# Testing substitutions in a minibinder against a Verrucomicrobiota peptidase C-terminal domain protein

Target sequence: MREDYWGGDLGSGEKKAVRQQLFKGNEYWFWLGTEVDKAKVSVHVYDSDGKLAEEPDSWEKGHFAAAHVIPKATGSYFIIVSVEQSPEERTHWALVYGFR

Starting binder sequence: MESEEELKELMELLIDVLMKLLGRLLRMIESGDGKNVKEAKALFAVYEMIFEQKKEIAEKSEEVKKEFDRVKDRFEEEFKAVEKMLEELEKRQ

Folding the sequences together gives this model.
């Protein structure tokens, strides 16, 4: 298990891309959350060709979102973190991943 | 049938991630500076989400539920302690 996580803040409608090397043969989950209960966030993962790479059981629930990724090819993937709406001018978020 | 095995594998992953999250949260609190409070609170929100995902998975299988129940009280106890520590740090902000 890696020790890495990402954190930061975003205003409403802002996005941040996280580039991560993912390996074929591994299974990944990315979890995005914020303590701001009324915020709406999303996380999406794209391959190097810009195609959506997440599995259908990925989900969004208000101030939480998760993406499930089983890479078809080893390479760079882009995890797009978004704060869609928030009552805060800046919404602090954390992104965590696990793989097996 | 395959989904049962997949549920077990996902539960194992979630348990591992929760253990790493606990360790990370404790290290952030031990640093003792207020700069980490907002990050730690966001990370604690991720814990709540992962714990809810584990609960949903446990409801789908009795065998998986037994694994979750074996570790559940430990995680709840440790994360309650972390929550209190974060509240105390926040009050000093």
């Amino acid at each position: 298990m890696r020790e890495d996580y990402w954190g930061g803040d975003l205003g409403s409608g802002e996005k941040k891309a996280v580039r991560q090397q993912l390996f074929k043969g591994n299974e990944y989950w990315f979890w995005l959350g914020t303590e701001v209960d009324k915020a709406k966030v999303s996380v999406h993962v794209y391959d190097s060709d810009g195609k959506l790479a997440e599995e259908p059981d990925s989900w969004e629930k208000g101030h939480f979102a998760a993406a499930h990724v089983i890479p078809k090819a080893t390479g760079s993937y882009f995890i797009i973190v978004s704060v869609e709406q928030s009552p805060e001018e800046r919404t602090h978020w954390a992104l965590v991943y696990g793989f097996r | 049938m395959e989904s049962e095995e997949e549920l077990k594998e996902l539960m194992e992953l979630l348990i591992d991630v929760l253990m790493k999250l606990l360790g990370r949260l404790l290290r952030m609190i031990e640093s003792g500076d207020g700069k980490n409070v907002k990050e730690a609170k966001a990370l604690f929100a991720v814990y709540e989400m992962i714990f809810e995902q584990k609960k949903e998975i446990a409801e789908k299988s009795e065998e998986v539920k037994k694994e979750f129940d074996r570790v559940k009280d430990r995680f709840e106890e440790e994360f309650k302690a972390v929550e209190k520590m974060l509240e105390e740090l926040e009050k000093r902000q």

The target was a peptidase C-terminal archaeal/bacterial domain-containing protein from a Verrucomicrobiota bacterium, possibly a single domain of it, and the binder was a helical design of 93 residues. All structures here were modeled, and all binding outcomes were predicted from those models rather than measured.

The site was a face of β-strands bordered by loops. On the target, small Gly33 and Ala94 lay among the larger hydrophobic side chains of Trp29, Trp31, Trp59, Phe64 and Val96. Its His92 and Arg100, with loop residues Tyr5, Thr34 and Glu35, offered polar groups. The binder covered this surface with helices 1 and 2.

Each mutant was built from, and compared with, the best design so far, called the working design.

## Val46→Ile/Met49→Leu/Gln53→Val

The predicted verdict on Val46→Ile/Met49→Leu/Gln53→Val was a loss. In the starting binder's helix 2, Val46 had rested on target Gly33, Ala94 and Val96, Met49 had lain against target Trp31, Trp59 and Phe64, and Gln53 had hydrogen-bonded to that same Trp31.

The mutant could not be placed reliably on the target, leaving its contacts unknown. A valine side chain cannot supply glutamine's hydrogen bond, but any of the three substitutions could have contributed. The starting design was retained.

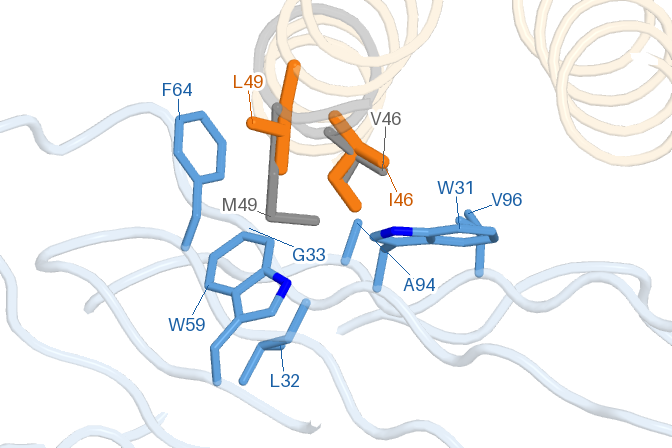
Val46→Ile/Met49→Leu, with old side chains in gray, new ones in orange, and target residues including Trp31, Gly33, Phe64 and Val96 in blue. Only one of the repeated predictions is pictured each time, with dashes for its possible hydrogen bonds; some don't hold up in repeat predictions, and the text doesn't count them.

## Glu2→Met/Glu9→Asn/Phe44→Ala

On this prediction, Glu2→Met/Glu9→Asn/Phe44→Ala would make binding stronger. In helix 1, Glu9 had leaned against target Arg100, and Asn9 preserved that contact while adding a hydrogen bond. Binder positions 2, in a loop, and 44, in helix 2, had no consistent target contact before or after.

The short amide's pairing with arginine was the most visible explanation, although it was not tested alone. All three substitutions entered the working design.

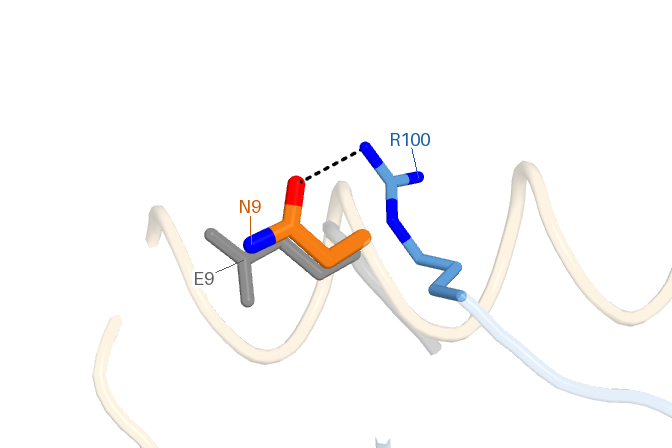
Glu9→Asn beside target Arg100.

## Ala42→Met/Val46→Thr/Gln53→Thr

The computed verdict on Ala42→Met/Val46→Thr/Gln53→Thr was greatly reduced binding. Along helix 2, Ala42 had met target Trp93, Val46 had covered target Gly33, Ala94 and Val96, and Gln53 had hydrogen-bonded to target Trp31.

No dependable bound arrangement emerged, and the mutant was dropped. Possible causes were added bulk at binder position 42, a hydroxyl on a nonpolar patch at 46, and insufficient reach at 53.

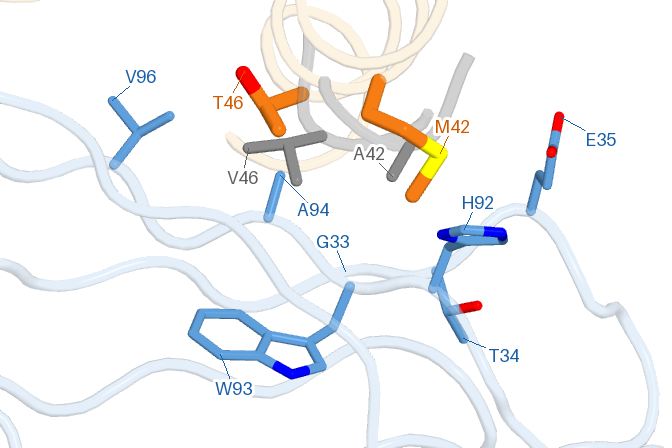
Ala42→Met/Val46→Thr with target Gly33, Trp93, Ala94 and Val96.

## Lys20→His/Ala45→Val

The modeled interaction of Lys20→His/Ala45→Val lost strength against the working design. In helix 1, position 20 exchanged a faint contact with target Asp4 for one with target Met1, which binder Leu13, Asp16 and Val17 also now touched. In helix 2, Ala45 had contacted target Phe64, whereas Val45 met target Thr34 and Glu35.

Branched valine suits helices less well than alanine and may have fitted awkwardly against the target loop. Neither substitution was kept.

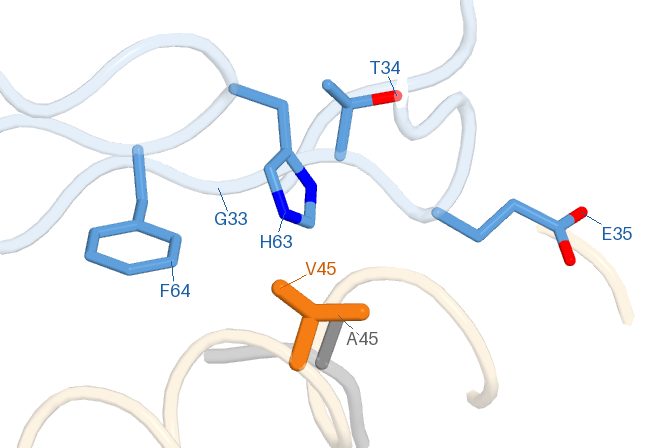
Ala45→Val with target Thr34, Glu35 and Phe64.

## Met28→Thr/Ala42→Gln

The Met28→Thr/Ala42→Gln mutant was predicted to bind about as strongly as the working design. Gln42 retained alanine's contact with target Trp93, extended to His92 and Ala94, and hydrogen-bonded to Thr34 and Glu35, including the latter's backbone. Binder Lys38 gained a salt bridge to target Glu35, while Thr28 in helix 1 lost methionine's marginal contact with target Tyr5.

Burying an amide costs its bonds to water, so the new bonds may only have repaid that cost. The working design stayed unchanged.

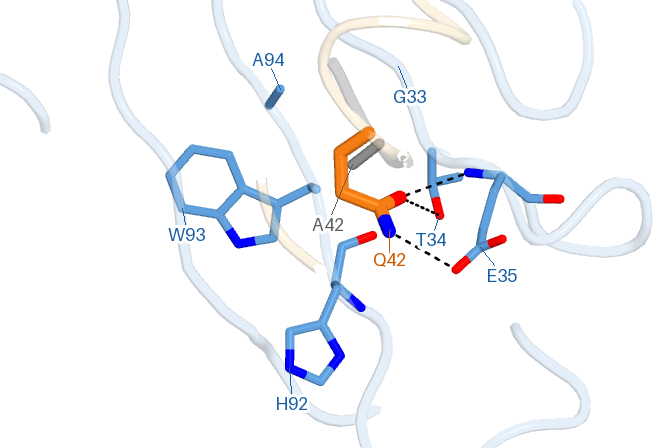
Ala42→Gln with target Thr34, Glu35, His92 and Trp93.

## Leu13→His/Glu39→Asp/Met49→Phe

For Leu13→His/Glu39→Asp/Met49→Phe, the predicted verdict was neutral. His13 in helix 1 kept leucine's contacts with target Gly98 and Phe99 and reached Arg100, against which binder Asn9 stopped packing. In helix 2, Asp39 hydrogen-bonded to target Tyr5 and His92, where glutamate in the working design had only grazed Tyr5, Gly7 and Gly8.

Phe49 added target Ala65 and Ala66 to methionine's aromatic partners, and binder Lys20 met target Met1. These extra contacts brought no clear net benefit, and the mutant was set aside.

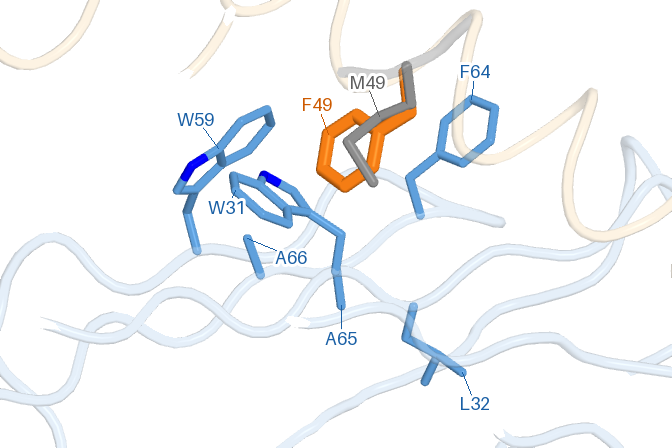
Met49→Phe with target Trp31, Trp59, Phe64, Ala65 and Ala66.

## Arg24→Lys/Met49→Ala

According to the prediction, Arg24→Lys/Met49→Ala would strengthen binding. Lys24 in helix 1 stayed against target Tyr5 but lacked arginine's salt bridge to Asp4. Ala49 gave up target Trp31 and Trp59, keeping only Phe64. Nearby, binder Ala45 shifted from target Phe64 to Gly33 and Thr34, and binder Val46 gained target Trp31.

A smaller residue at 49 may have let helix 2 settle differently on the strands, although the lysine's share could not be separated. Both substitutions were carried forward.

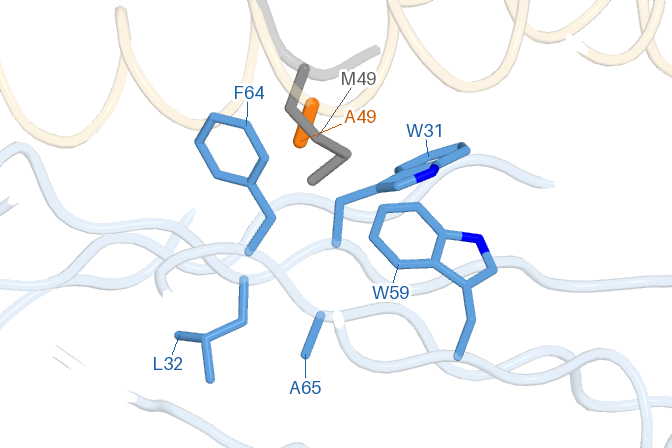
Met49→Ala with target Trp31, Trp59 and Phe64.

## Ile29→Val/Glu52→Asn

The computed verdict on Ile29→Val/Glu52→Asn was improved binding. Binder position 29, in helix 1, made no persistent target contact with either side chain. In helix 2, Asn52 just brushed target Phe64, whereas Glu52 had lacked a stable partner. Such a small contact change did not explain the gain. Both substitutions joined the working design.

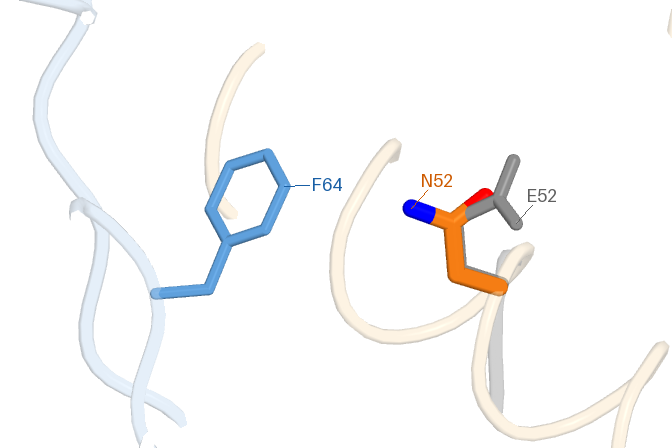
Glu52→Asn near target Phe64.

## Met1→Ser/Lys41→Arg

The modeled interaction of Met1→Ser/Lys41→Arg roughly kept the strength of the working design. The binder's first residue had no lasting target contact in either form, and Arg41 in helix 2 lay against target Glu35 as lysine had. Either long, positive side chain seemed acceptable beside this acidic loop residue. The substitutions were not adopted.

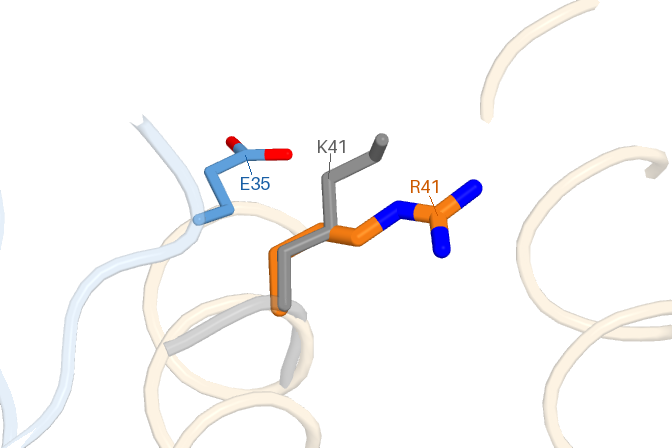
Lys41→Arg beside target Glu35.

## Lys38→Arg/Ala42→Leu

The Lys38→Arg/Ala42→Leu mutant was predicted to bind less strongly than the working design. Arg38 in helix 2 retained lysine's packing against target His92, adding a hydrogen bond to it and a salt bridge to target Asp9. Leu42 kept target Trp93 but traded Ala94 for Thr34 and His92.

Binder Leu43 also lost target Ala94, and Ala45 lost target Gly33 and Thr34, although Leu13 gained target Trp29, Trp31 and Arg100. The branched leucine may have wedged helix 2 away from its close fit. The mutant was discarded.

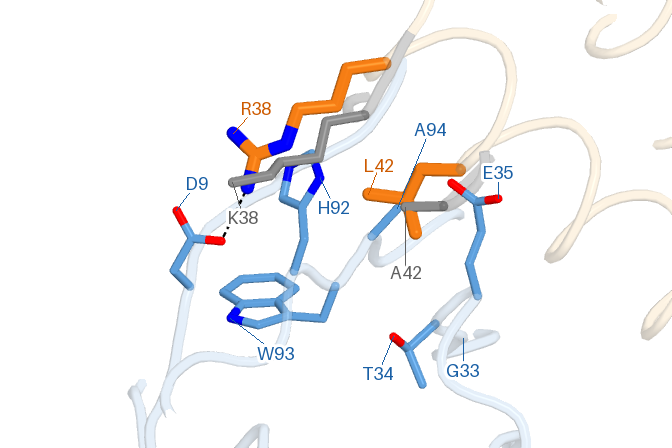
Lys38→Arg/Ala42→Leu with target Asp9, Thr34, His92, Trp93 and Ala94.

## Lys24→Arg/Ile50→Thr

Lys24→Arg/Ile50→Thr came out as a predicted loss. Arg24 stayed on target Tyr5 and recovered the salt bridge to Asp4. Thr50 in helix 2 still touched target Trp31, while binder Leu13 and Val46 gained target Trp29 and Leu32, respectively.

Threonine offers a tryptophan ring less nonpolar surface than isoleucine does, which may have mattered, but the return to arginine could also have contributed. Lys24 and Ile50 remained.

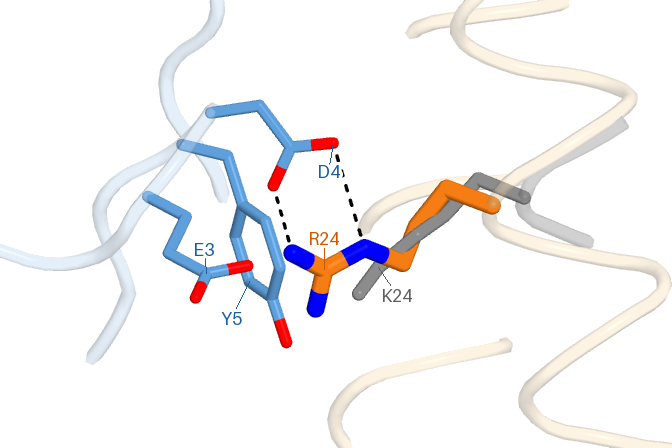
Lys24→Arg with target Glu3, Asp4 and Tyr5.

## Leu14→Trp/Glu39→Leu

On this prediction, Leu14→Trp/Glu39→Leu would make binding much weaker. Trp14 in helix 1 added target Trp29 to leucine's contact with Trp31. Leu39 still lay against target Tyr5, but lost the hydrogen bond that Glu39 made to it in the current working design.

Depriving the tyrosine of a polar partner was one plausible cause, and crowding among the indole rings was another. Neither substitution was retained.

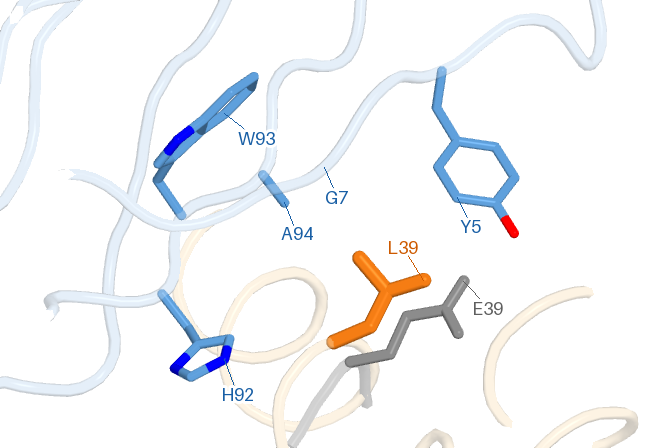
Glu39→Leu with target Tyr5, Gly7 and His92.

## Lys38→Arg/Glu67→Met

The computed verdict on Lys38→Arg/Glu67→Met was essentially unchanged binding. Arg38 again kept target His92 and formed a salt bridge with target Asp9, while position 67 in helix 3 had no regular target contact either way.

Arginine thus appeared tolerable at 38, pointing toward Leu42 as the likelier liability in the earlier pairing. The working design was left as it was.

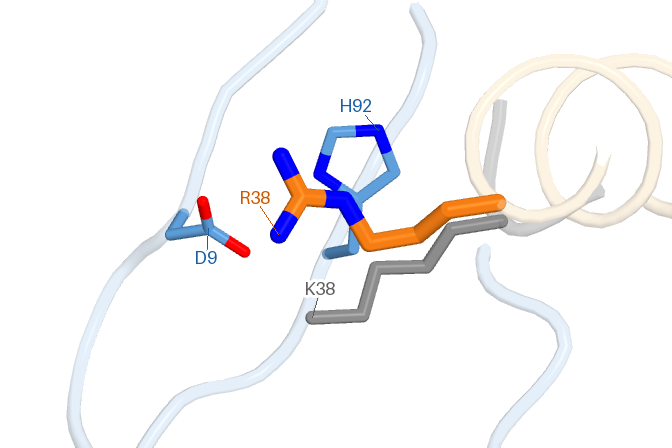
Lys38→Arg with target Asp9 and His92.

## Leu10→Asn/Lys24→Glu

The modeled interaction of Leu10→Asn/Lys24→Glu lost strength against the working design. In helix 1, Asn10 replaced leucine's packing against target Trp29 with a hydrogen bond, and Glu24 added a hydrogen bond to the existing contact with target Tyr5. Binder Leu13 gained target Trp29 and Gln53 bonded to target Trp59, but Ala45 lost target Gly33 and Val46 lost target Trp31.

The polar bonds may have been poor compensation for nonpolar packing, and glutamate may have been unwelcome near target Asp4. The mutant was dropped.

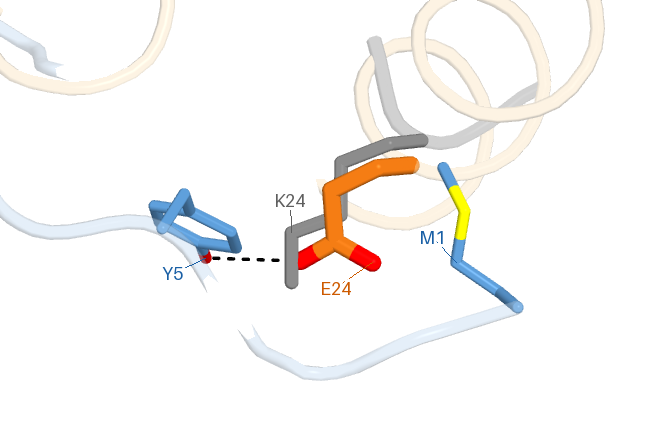
Lys24→Glu with target Met1 and Tyr5.

## Leu21→Phe/Glu39→His/Lys41→Ala

The Leu21→Phe/Glu39→His/Lys41→Ala mutant was predicted to bind far less strongly than the working design. Phe21 in helix 1 pressed against target Val96, which leucine had only skimmed. His39 lost glutamate's hydrogen bond and packing with target Tyr5, making only light contact with Gly7, Gly8 and His92. Ala41 still met target Glu35, but without a complementary charge.

Binder Lys20 and Lys24 gained salt bridges to target Asp4, and Val46 reached target Leu32. These additions may have been outweighed by poorer pairing with the target loops or by bulk at 21. Nothing was carried forward.

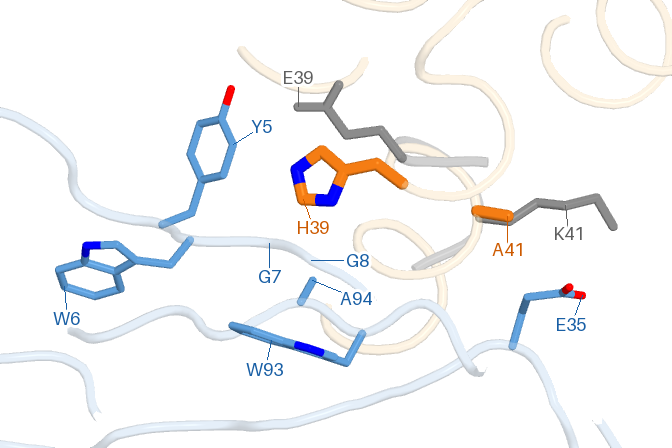
Glu39→His/Lys41→Ala with target Tyr5, Gly7, Gly8 and Glu35.

## Ile50→Tyr/Gln53→Leu

The predicted verdict on Ile50→Tyr/Gln53→Leu was a large loss. Binder Ile50 had rested on target Trp31, while Gln53 had hydrogen-bonded to it and touched target Trp29 and Trp59.

The mutant yielded no trustworthy complex and was rejected. Tyrosine may have crowded the tryptophans, and leucine's side chain could not have preserved the hydrogen bond.

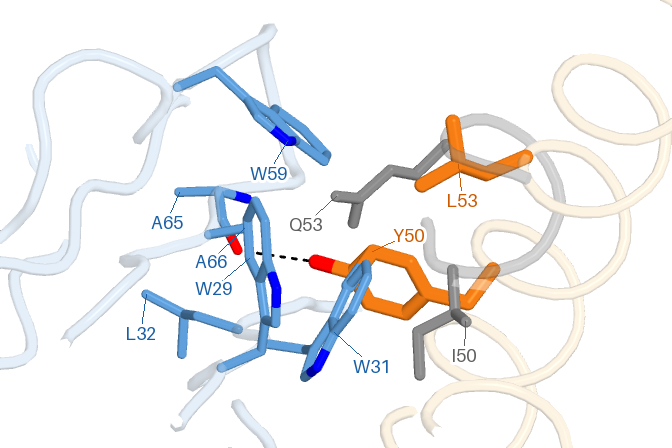
Ile50→Tyr/Gln53→Leu with target Trp29, Trp31 and Trp59.

## Asn9→Val/Asn52→Ala

As modeled, Asn9→Val/Asn52→Ala would weaken binding. Val9 lay against target Arg100 as asparagine had, and Ala52 lost the faint contact with target Phe64. The contacts explained little, though a polar amide may suit the arginine better than valine does. Both asparagines stayed.

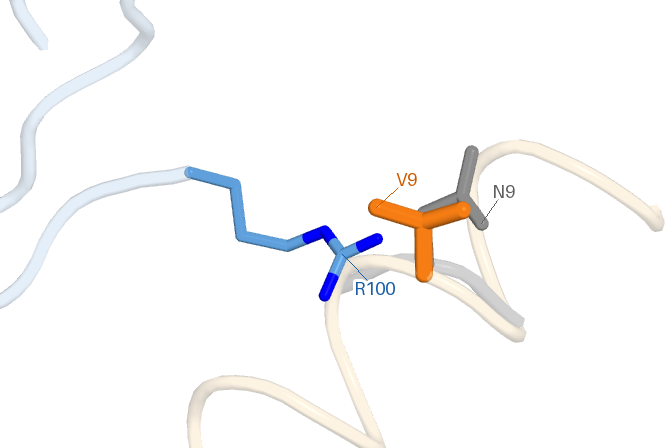
Asn9→Val beside target Arg100.

## Asn9→Tyr/Ala45→Leu/Glu48→Asp

The computed verdict on Asn9→Tyr/Ala45→Leu/Glu48→Asp was sharply reduced binding. Tyr9 retained only a glancing contact with target Arg100. Leu45 met target Glu35 and Phe64 in place of alanine's Gly33 and Thr34, and the shorter Asp48 in helix 2 lost glutamate's packing against target Phe64.

As with valine earlier, a larger residue at 45 may have hindered close approach, although all three positions surrendered contacts. The mutant was not kept.

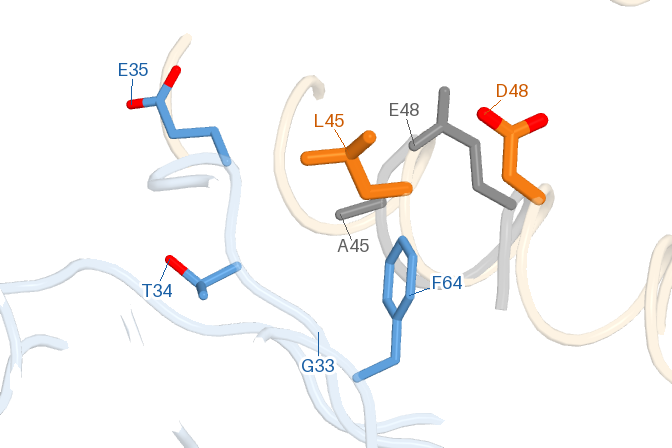
Ala45→Leu/Glu48→Asp with target Gly33, Thr34, Glu35 and Phe64.

## Leu21→His/Glu48→Ser

The modeled interaction of Leu21→His/Glu48→Ser lost a great deal of strength against the working design. His21 contacted target Asp4 and Val96, where leucine had scarcely reached the latter, and binder Lys24 gained a salt bridge to Asp4. Ser48 lost target Phe64, and binder Ala45 lost target Gly33.

A ring may have fitted poorly at 21, and serine lacked the carbon chain that glutamate had laid against the phenylalanine. Both substitutions were discarded.

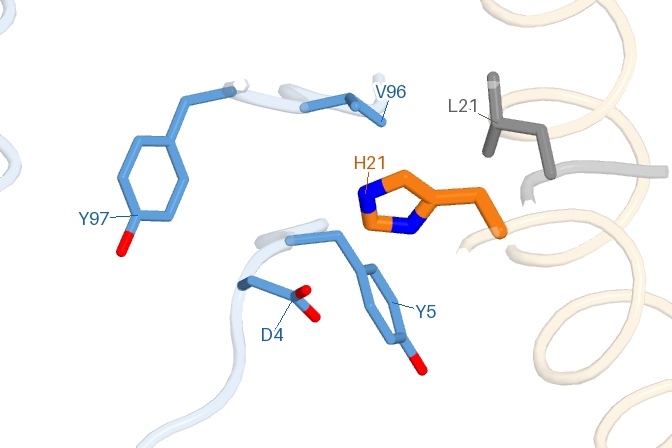
Leu21→His with target Asp4, Tyr5, Val96 and Tyr97.

## The final design

The best design carried Glu2→Met/Glu9→Asn/Arg24→Lys/Ile29→Val/Phe44→Ala/Met49→Ala/Glu52→Asn. It was predicted to bind far better than the starting design, with a confidently modeled interface.

Final binder sequence: MMSEEELKNLMELLIDVLMKLLGKLLRMVESGDGKNVKEAKALAAVYEAIFNQKKEIAEKSEEVKKEFDRVKDRFEEEFKAVEKMLEELEKRQ

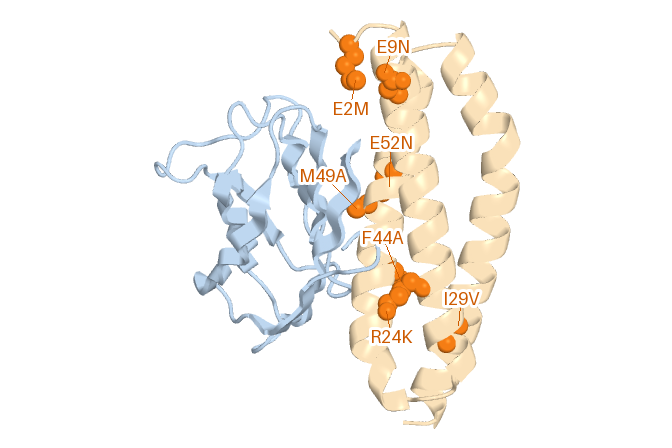
The final complex, with the target in pale blue, the binder in pale orange and side chains that differ from the start as orange spheres.

## What this target wanted from a binder

The predictions favored a close-fitting helix 2 with small residues at 42, 45 and 49. Around those alanines, aliphatic side chains covered the target's strands: binder Leu14, Val17, Val46 and Ile50 on Trp31, Leu10 on Trp29, Leu13 on Gly98 and Phe99, and Leu43 on Tyr5 and Ala94.

They also favored hydrogen-bonding partners for two target aromatics: binder Gln53 for Trp31, and an acidic residue at 39 for Tyr5. Every mutant lacking Gln53 also lacked a reliable complex. The preferred design further paired binder Asn9 with target Arg100, Lys24 with Tyr5, Glu48 with Phe64, and Glu56 with Lys61. Lysine or arginine served at binder positions 38 and 41, beside target His92 and Glu35.

The predictions disfavored mutants with larger hydrophobic residues at binder positions 42 or 45, rings at 21, shorter side chains at 48, or polar replacements at 10, 46 or 50. Because substitutions always came in groups, these preferences remained inferences. Extra hydrogen bonds and salt bridges often brought no predicted gain, and preserving the snug fit of helix 2 appeared to matter more.